# Substitutions at a nanobody interface with IscA

A phenylalanine set among charged residues on a helix of the gammaproteobacterial iron-binding protein IscA marks the site examined here, which extends across neighboring strands and a loop. Every structure and binding outcome below is computed, and none comes from measurement.

Target sequence: MAITLTDTAAQRIRDFLDKRGKGIGLRLGVKPSGCSGMAYVMEFADELQDEDQVFEDKGVKLIIDPKSLLYLDGTELDYAKEGLNEGFKFNNPNEKDRCGCGESFTV

Starting nanobody sequence: QLQLVESGGGLVQAGGSMRLSCAASGFTFIEPDGWHRQAPGKQRELVAKIFLDTTDYDDSVKGRFTISRDNTKNTVYLQMNSLKVEDTAVYYCAAPDLDNPLRPPYWGQGTQVTVSS

Numbering is sequential along each chain, without an antibody scheme. Initially, binder Phe51 and Leu98 rest against that phenylalanine, target Phe16. The binder's CDR3 loop also lies along the target strand from Tyr40 to Phe44, while CDR2 reaches target Lys81, Leu84 and Glu86. Each variant is built on the running best and compared with it, and its substitutions carry forward only if predicted binding improves.

## The helix and its flanking strands

The variant with Asn100 to Tyr and Pro101 to Glu, set against the starting design, is a weaker predicted binder. In CDR3, Asn100 originally grazes target Met42 and Glu43, while Pro101 sits against Met42 and Phe44. The variant cannot be placed reliably. A carboxylate may suit that nonpolar surface poorly, but this comparison does not separate the two substitutions.

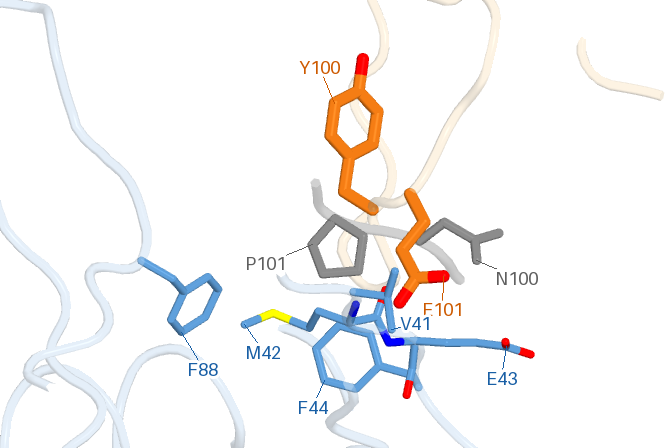
Asn100 to Tyr and Pro101 to Glu laid onto the earlier pose, with old side chains gray, new ones orange, and target residues including Met42, Glu43 and Phe44 blue. In every panel, a dashed line is a polar contact in that particular model; some don't hold up in repeat predictions, and the text doesn't count them.

Given Glu31 to Asp and Pro96 to Arg, binding is expected to improve. In CDR1, the shorter Asp31 keeps the salt bridge to target Lys19. In CDR3, Pro96 has no steady partner, whereas Arg96 reaches target Phe16, as binder Pro101 now does. Fuller coverage of the ring may outweigh the new proximity of like charges, binder Arg96 to target Arg12 and binder Arg69 to target Lys19. Both substitutions carry forward.

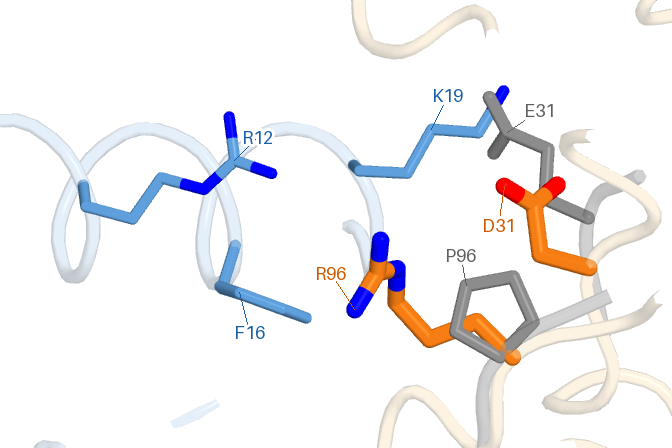
Glu31 to Asp and Pro96 to Arg, with target Arg12, Phe16 and Lys19.

Lys49 to Gln is predicted to weaken binding. This CDR2 lysine lies against target Leu84 and Glu86, hydrogen bonding to the backbone of the first and forming a salt bridge with the second. Glutamine makes only a hydrogen bond to Glu86, suggesting that both charge and reach matter.

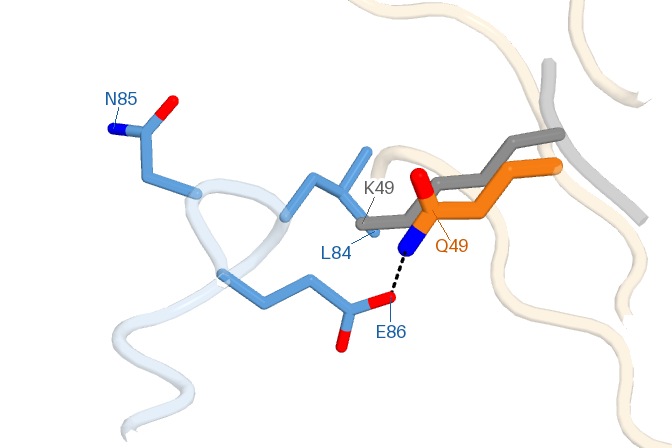
Lys49 to Gln, with target Leu84, Asn85 and Glu86.

Following Asp99 to Gly, the complex shows greatly impaired predicted binding. Asp99 in CDR3 forms a salt bridge with target Arg20 and a main-chain hydrogen bond with Phe44. The variant has no dependable placement, plausibly because glycine removes the charge and loosens the loop.

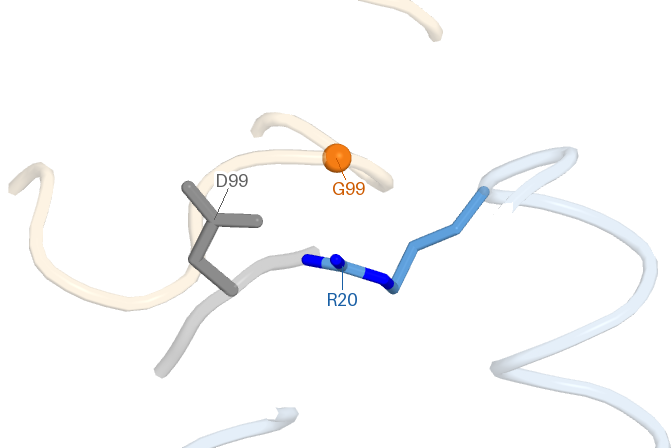
Asp99 to Gly laid onto the earlier pose, with target Arg20.

Modelled binding after Phe51 to Met and Asp56 to Trp deteriorates sharply. In CDR2, Phe51 covers target Arg12, Asp15, Phe16 and Lys19, while Asp56 pairs with target Lys81 and touches Leu84. The new binding geometry is uncertain, and losing either the flat ring or the salt bridge could be responsible.

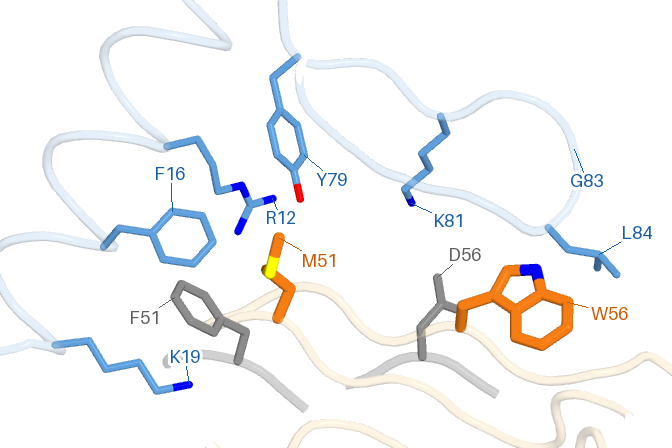
Phe51 to Met and Asp56 to Trp, with target Arg12, Phe16, Lys19, Lys81 and Leu84.

## CDR3 along the target strands

With Asn100 to Tyr alone, predicted affinity improves. Where asparagine only brushes target Met42 and Glu43, tyrosine lies against Glu43 and hydrogen bonds to it, a role suited to a ring with a polar tip. Tyr100 carries forward. This points to Glu101 as the likely liability in the earlier pair, although the background differs.

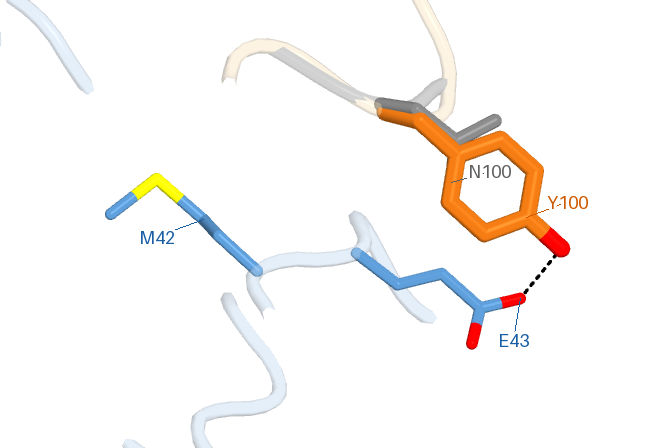
Asn100 to Tyr, with target Met42 and Glu43.

The variant with Arg96 to Ile and Leu102 to Phe, set against the running best, is a weaker predicted binder. Either residue at position 96 contacts target Phe16. Leu102 fits against target Tyr40, Val41, Met42 and Phe90, whereas phenylalanine loses the first two and meets Glu103. Binder Asp56 also comes near the like-charged target Glu86. The rigid ring may fit poorly, though its effect is not isolated.

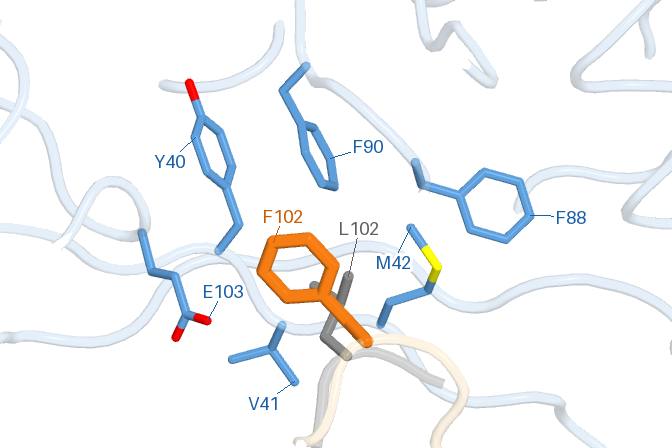
Leu102 to Phe, with target Tyr40, Val41, Met42, Phe90 and Glu103.

Given Tyr57 to Lys and Leu102 to Met, binding is expected to diminish. Position 57 in CDR2 scarcely reaches target Leu84 with either side chain. Met102 trades target Val41 for Glu103, binder Lys49 loses its packing against Leu84, and binder Asp56 again nears target Glu86. Leucine's branch may fill the patch better, but Lys57 could also contribute.

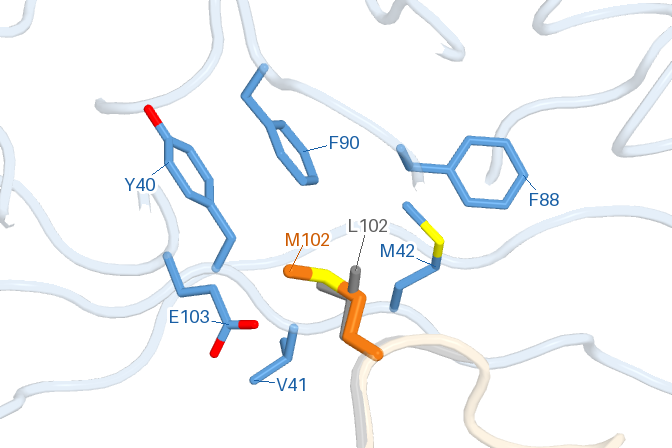
Leu102 to Met, with target Tyr40, Val41, Met42, Phe90 and Glu103.

Tyr100 to Asn together with Pro101 to Leu is predicted to weaken binding. Asn100 still touches target Glu43 but lacks the hydrogen bond. Leu101 keeps proline's contacts with target Phe16, Met42 and Phe44, adding Phe88 and a main-chain hydrogen bond to Met42, while binder Phe29 meets target Arg20. These additions apparently fail to compensate for giving up tyrosine and proline.

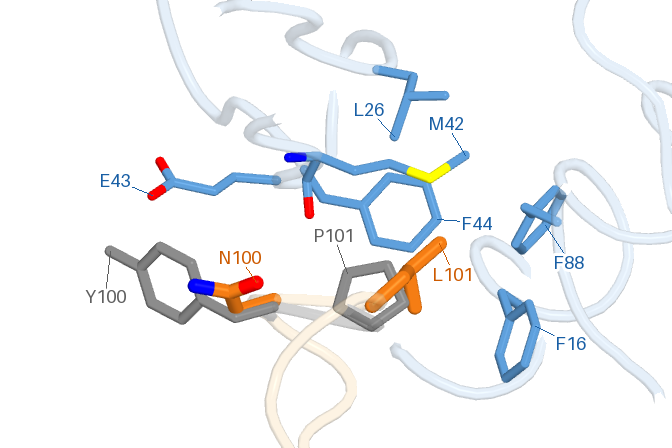
Tyr100 to Asn and Pro101 to Leu, with target Phe16, Met42, Glu43, Phe44 and Phe88.

Following Pro101 to Ile, the complex shows severely impaired predicted binding. Isoleucine retains proline's partners and adds target Phe88, while binder Leu102 loses target Val41. The contacts hardly explain so large a decline. Proline may hold the loop in a shape that a β-branched residue disturbs.

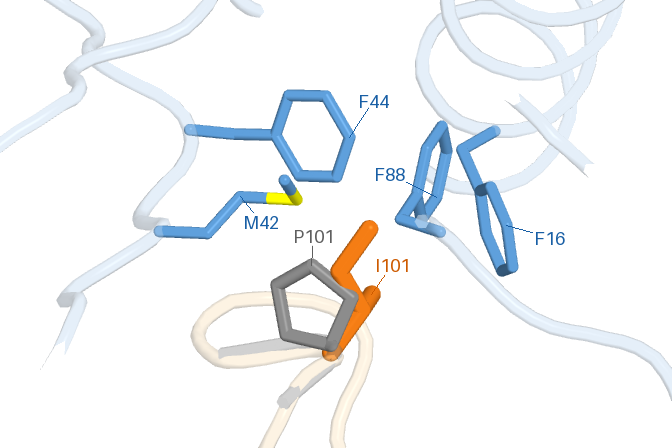
Pro101 to Ile, with target Phe16, Met42, Phe44 and Phe88.

## CDR2 and CDR3 around the helix

Modelled binding after Leu52 to His and Arg96 to Ile improves. In CDR2, His52 keeps leucine's contacts with target Asp15 and Lys19 and also touches and hydrogen bonds to Asp18. Ile96 stays on target Phe16. A polar ring plausibly suits this charged helix surface, and a nonpolar side chain the phenylalanine, but their contributions are not separated. Both carry forward.

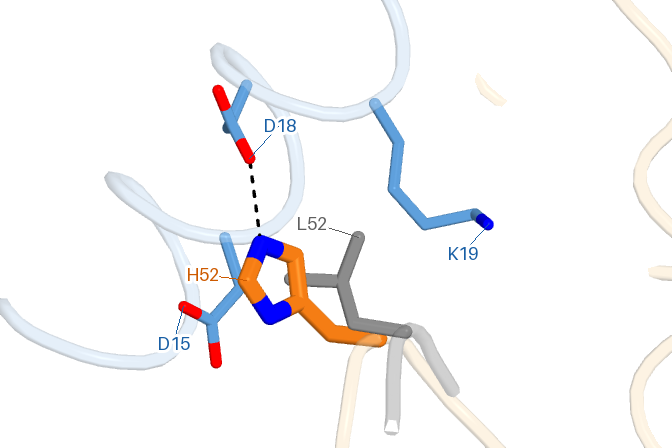
Leu52 to His, with target Asp15, Asp18 and Lys19.

With Ile96 to Pro and Tyr100 to Arg, predicted affinity worsens greatly. Pro96 still touches target Phe16, and Arg100 replaces the hydrogen bond to target Glu43 with a salt bridge. However, binder His52 loses target Asp18, and binder Leu102 loses target Val41. The pair may alter how the loops sit, at a cost the new charge pairing cannot repay.

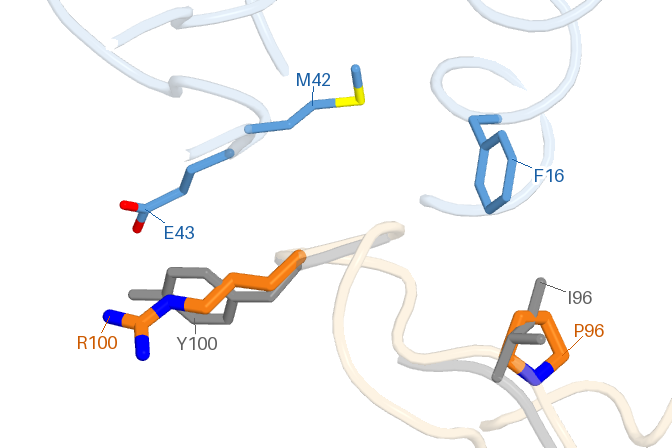
Ile96 to Pro and Tyr100 to Arg, with target Phe16, Met42 and Glu43.

The variant with Tyr57 to Ala and Leu98 to Trp, set against the running best, is a far weaker predicted binder. Tyr57 only skims target Leu84, whereas Leu98 nestles among target Phe16, Lys19 and Arg20. No trustworthy arrangement emerges for the variant. Tryptophan may be too bulky there, or alanine may remove support within the binder.

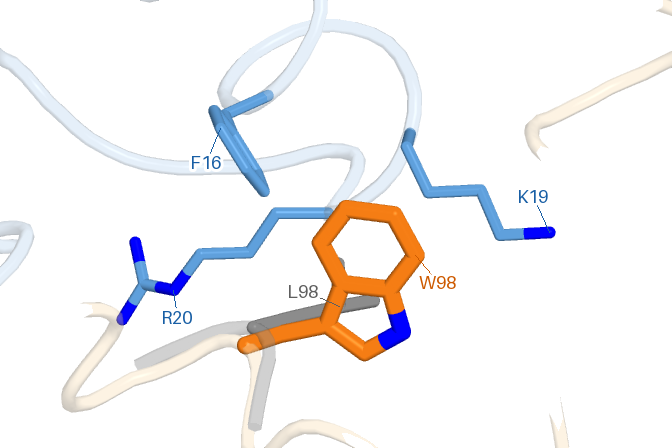
Leu98 to Trp, with target Phe16, Lys19 and Arg20.

Given Lys49 to Ala and Tyr100 to Gly, binding is expected to be much diminished. Ala49 gives up target Leu84 and Glu86, and Gly100 has only glancing contact with target Met42 and Glu43. The binder shifts: its Phe51 leaves target Lys19 and its His52 leaves Asp18, while CDR1 gains contacts with target Phe16, Arg20 and Lys22. The two removed side chains probably help set its orientation.

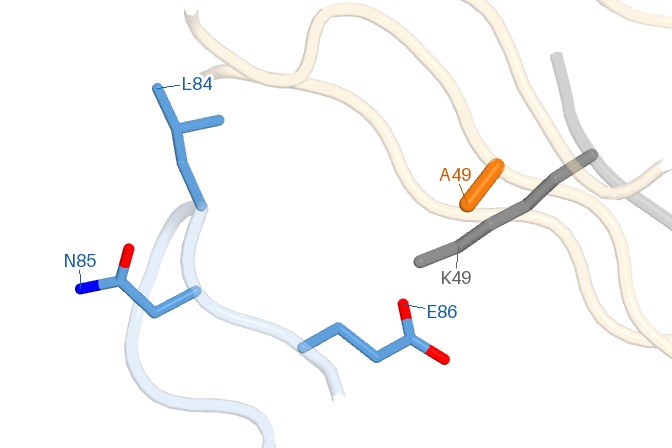
Lys49 to Ala, with target Leu84, Asn85 and Glu86.

## The nonpolar strand patch and the helix face

Leu102 to Lys is predicted to weaken binding. Lysine keeps target Tyr40 and Met42 and forms a salt bridge with Glu103, but loses Val41 and Phe90. An ion pair appears to be a poor exchange for nonpolar packing here.

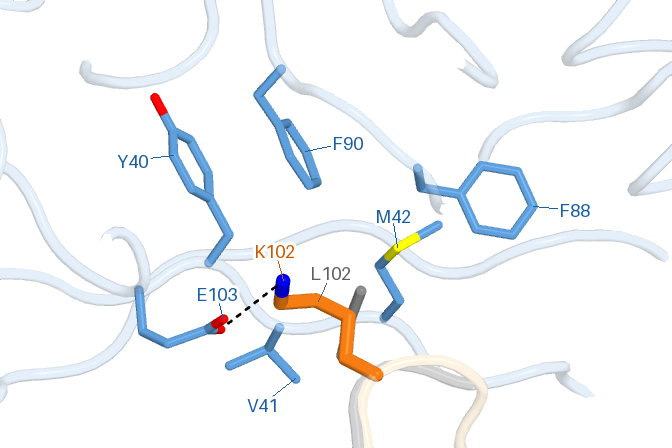
Leu102 to Lys, with target Tyr40, Val41, Met42, Phe90 and Glu103.

Following Asp99 to Phe, the complex shows greatly impaired predicted binding. Aspartate links target Arg20 and the Phe44 backbone, and without it the binder again cannot be positioned with confidence. Since both a minimal and a bulky neutral residue fare badly, the carboxylate is probably important.

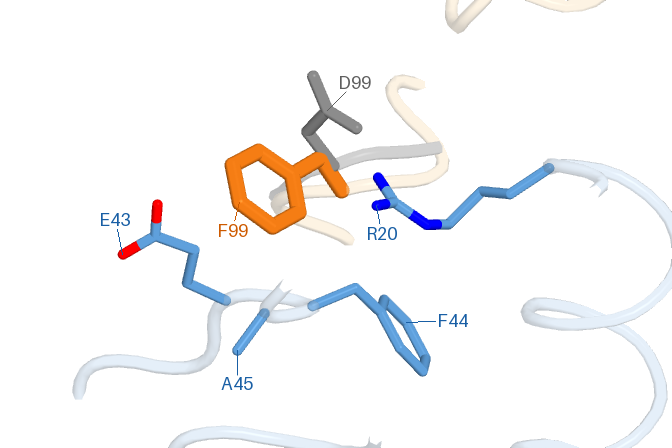
Asp99 to Phe laid onto the earlier pose, with target Arg20, Glu43 and Phe44.

Modelled binding after Phe51 to Tyr deteriorates sharply. Tyrosine keeps target Arg12 and Asp15 and hydrogen bonds to the Phe16 backbone, but no longer packs against Phe16 or Lys19. Binder Lys49 also loses target Leu84, and binder His52 its hydrogen bond to target Asp18. Accommodating the hydroxyl seems to displace the ring and disturb CDR2.

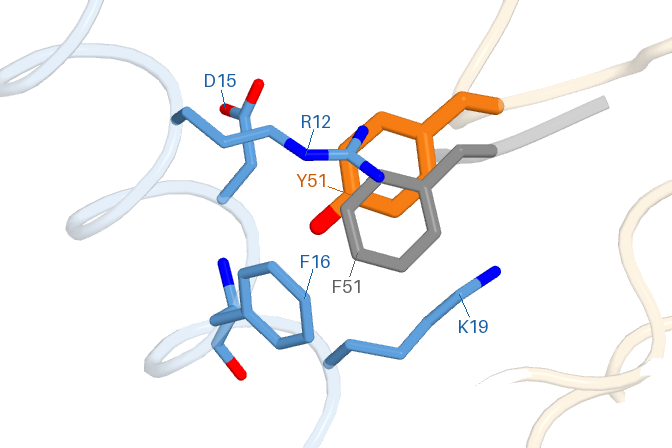
Phe51 to Tyr, with target Arg12, Asp15, Phe16 and Lys19.

With Leu102 to Trp, predicted affinity worsens greatly. Of leucine's target partners, tryptophan keeps only Met42, turning instead to Leu26, Glu43, Phe44 and Phe88. Binder Lys49, His52 and Ile96 lose packing against target Glu86, Lys19 and Phe16, respectively. The indole is probably too large to fit without unsettling the wider interface.

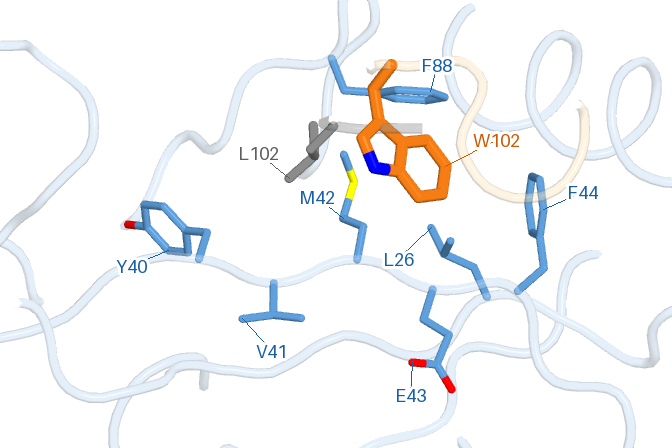
Leu102 to Trp, with target Leu26, Tyr40, Val41, Met42, Phe44 and Phe88.

## The whole interface

The best design overall carries Glu31 to Asp, Leu52 to His, Pro96 to Ile and Asn100 to Tyr. It has a confidently modelled interface and is predicted to bind far better than the start.

Final nanobody sequence: QLQLVESGGGLVQAGGSMRLSCAASGFTFIDPDGWHRQAPGKQRELVAKIFHDTTDYDDSVKGRFTISRDNTKNTVYLQMNSLKVEDTAVYYCAAIDLDYPLRPPYWGQGTQVTVSS

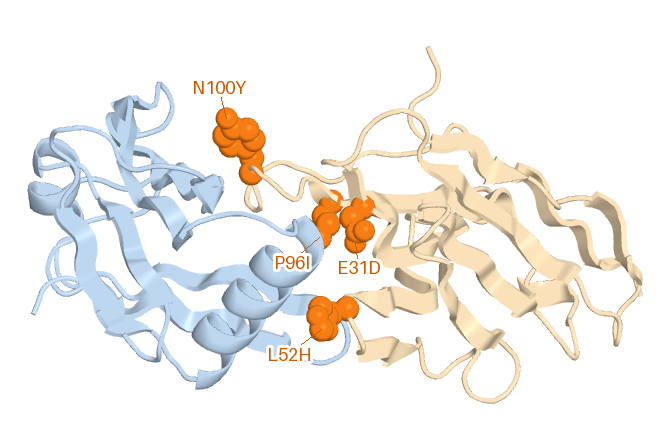
The final complex, with the target pale blue, the binder pale orange, and side chains that differ from the start as orange spheres.

The predictions favor a binder that surrounds target Phe16 with nonpolar side chains, here Phe51, Ile96, Leu98 and Pro101, and places Leu102 on the strand patch around target Val41 and Phe90. Around this core they favor complementary charges, most clearly binder Asp99 with target Arg20 and binder Lys49 with target Glu86. Binder Asp31 and Asp56 likewise pair with target Lys19 and Lys81, though neither is varied alone. Polar rings suit the acidic rim: binder Tyr100 at target Glu43 and, less certainly, binder His52 at target Asp18.

The predictions disfavor removing the charge at binder position 49 or 99, adding a hydroxyl at 51, replacing proline at 101, and putting an aromatic or positive side chain at 102. They also caution against gaining a local hydrogen bond or salt bridge at the expense of the nonpolar fit.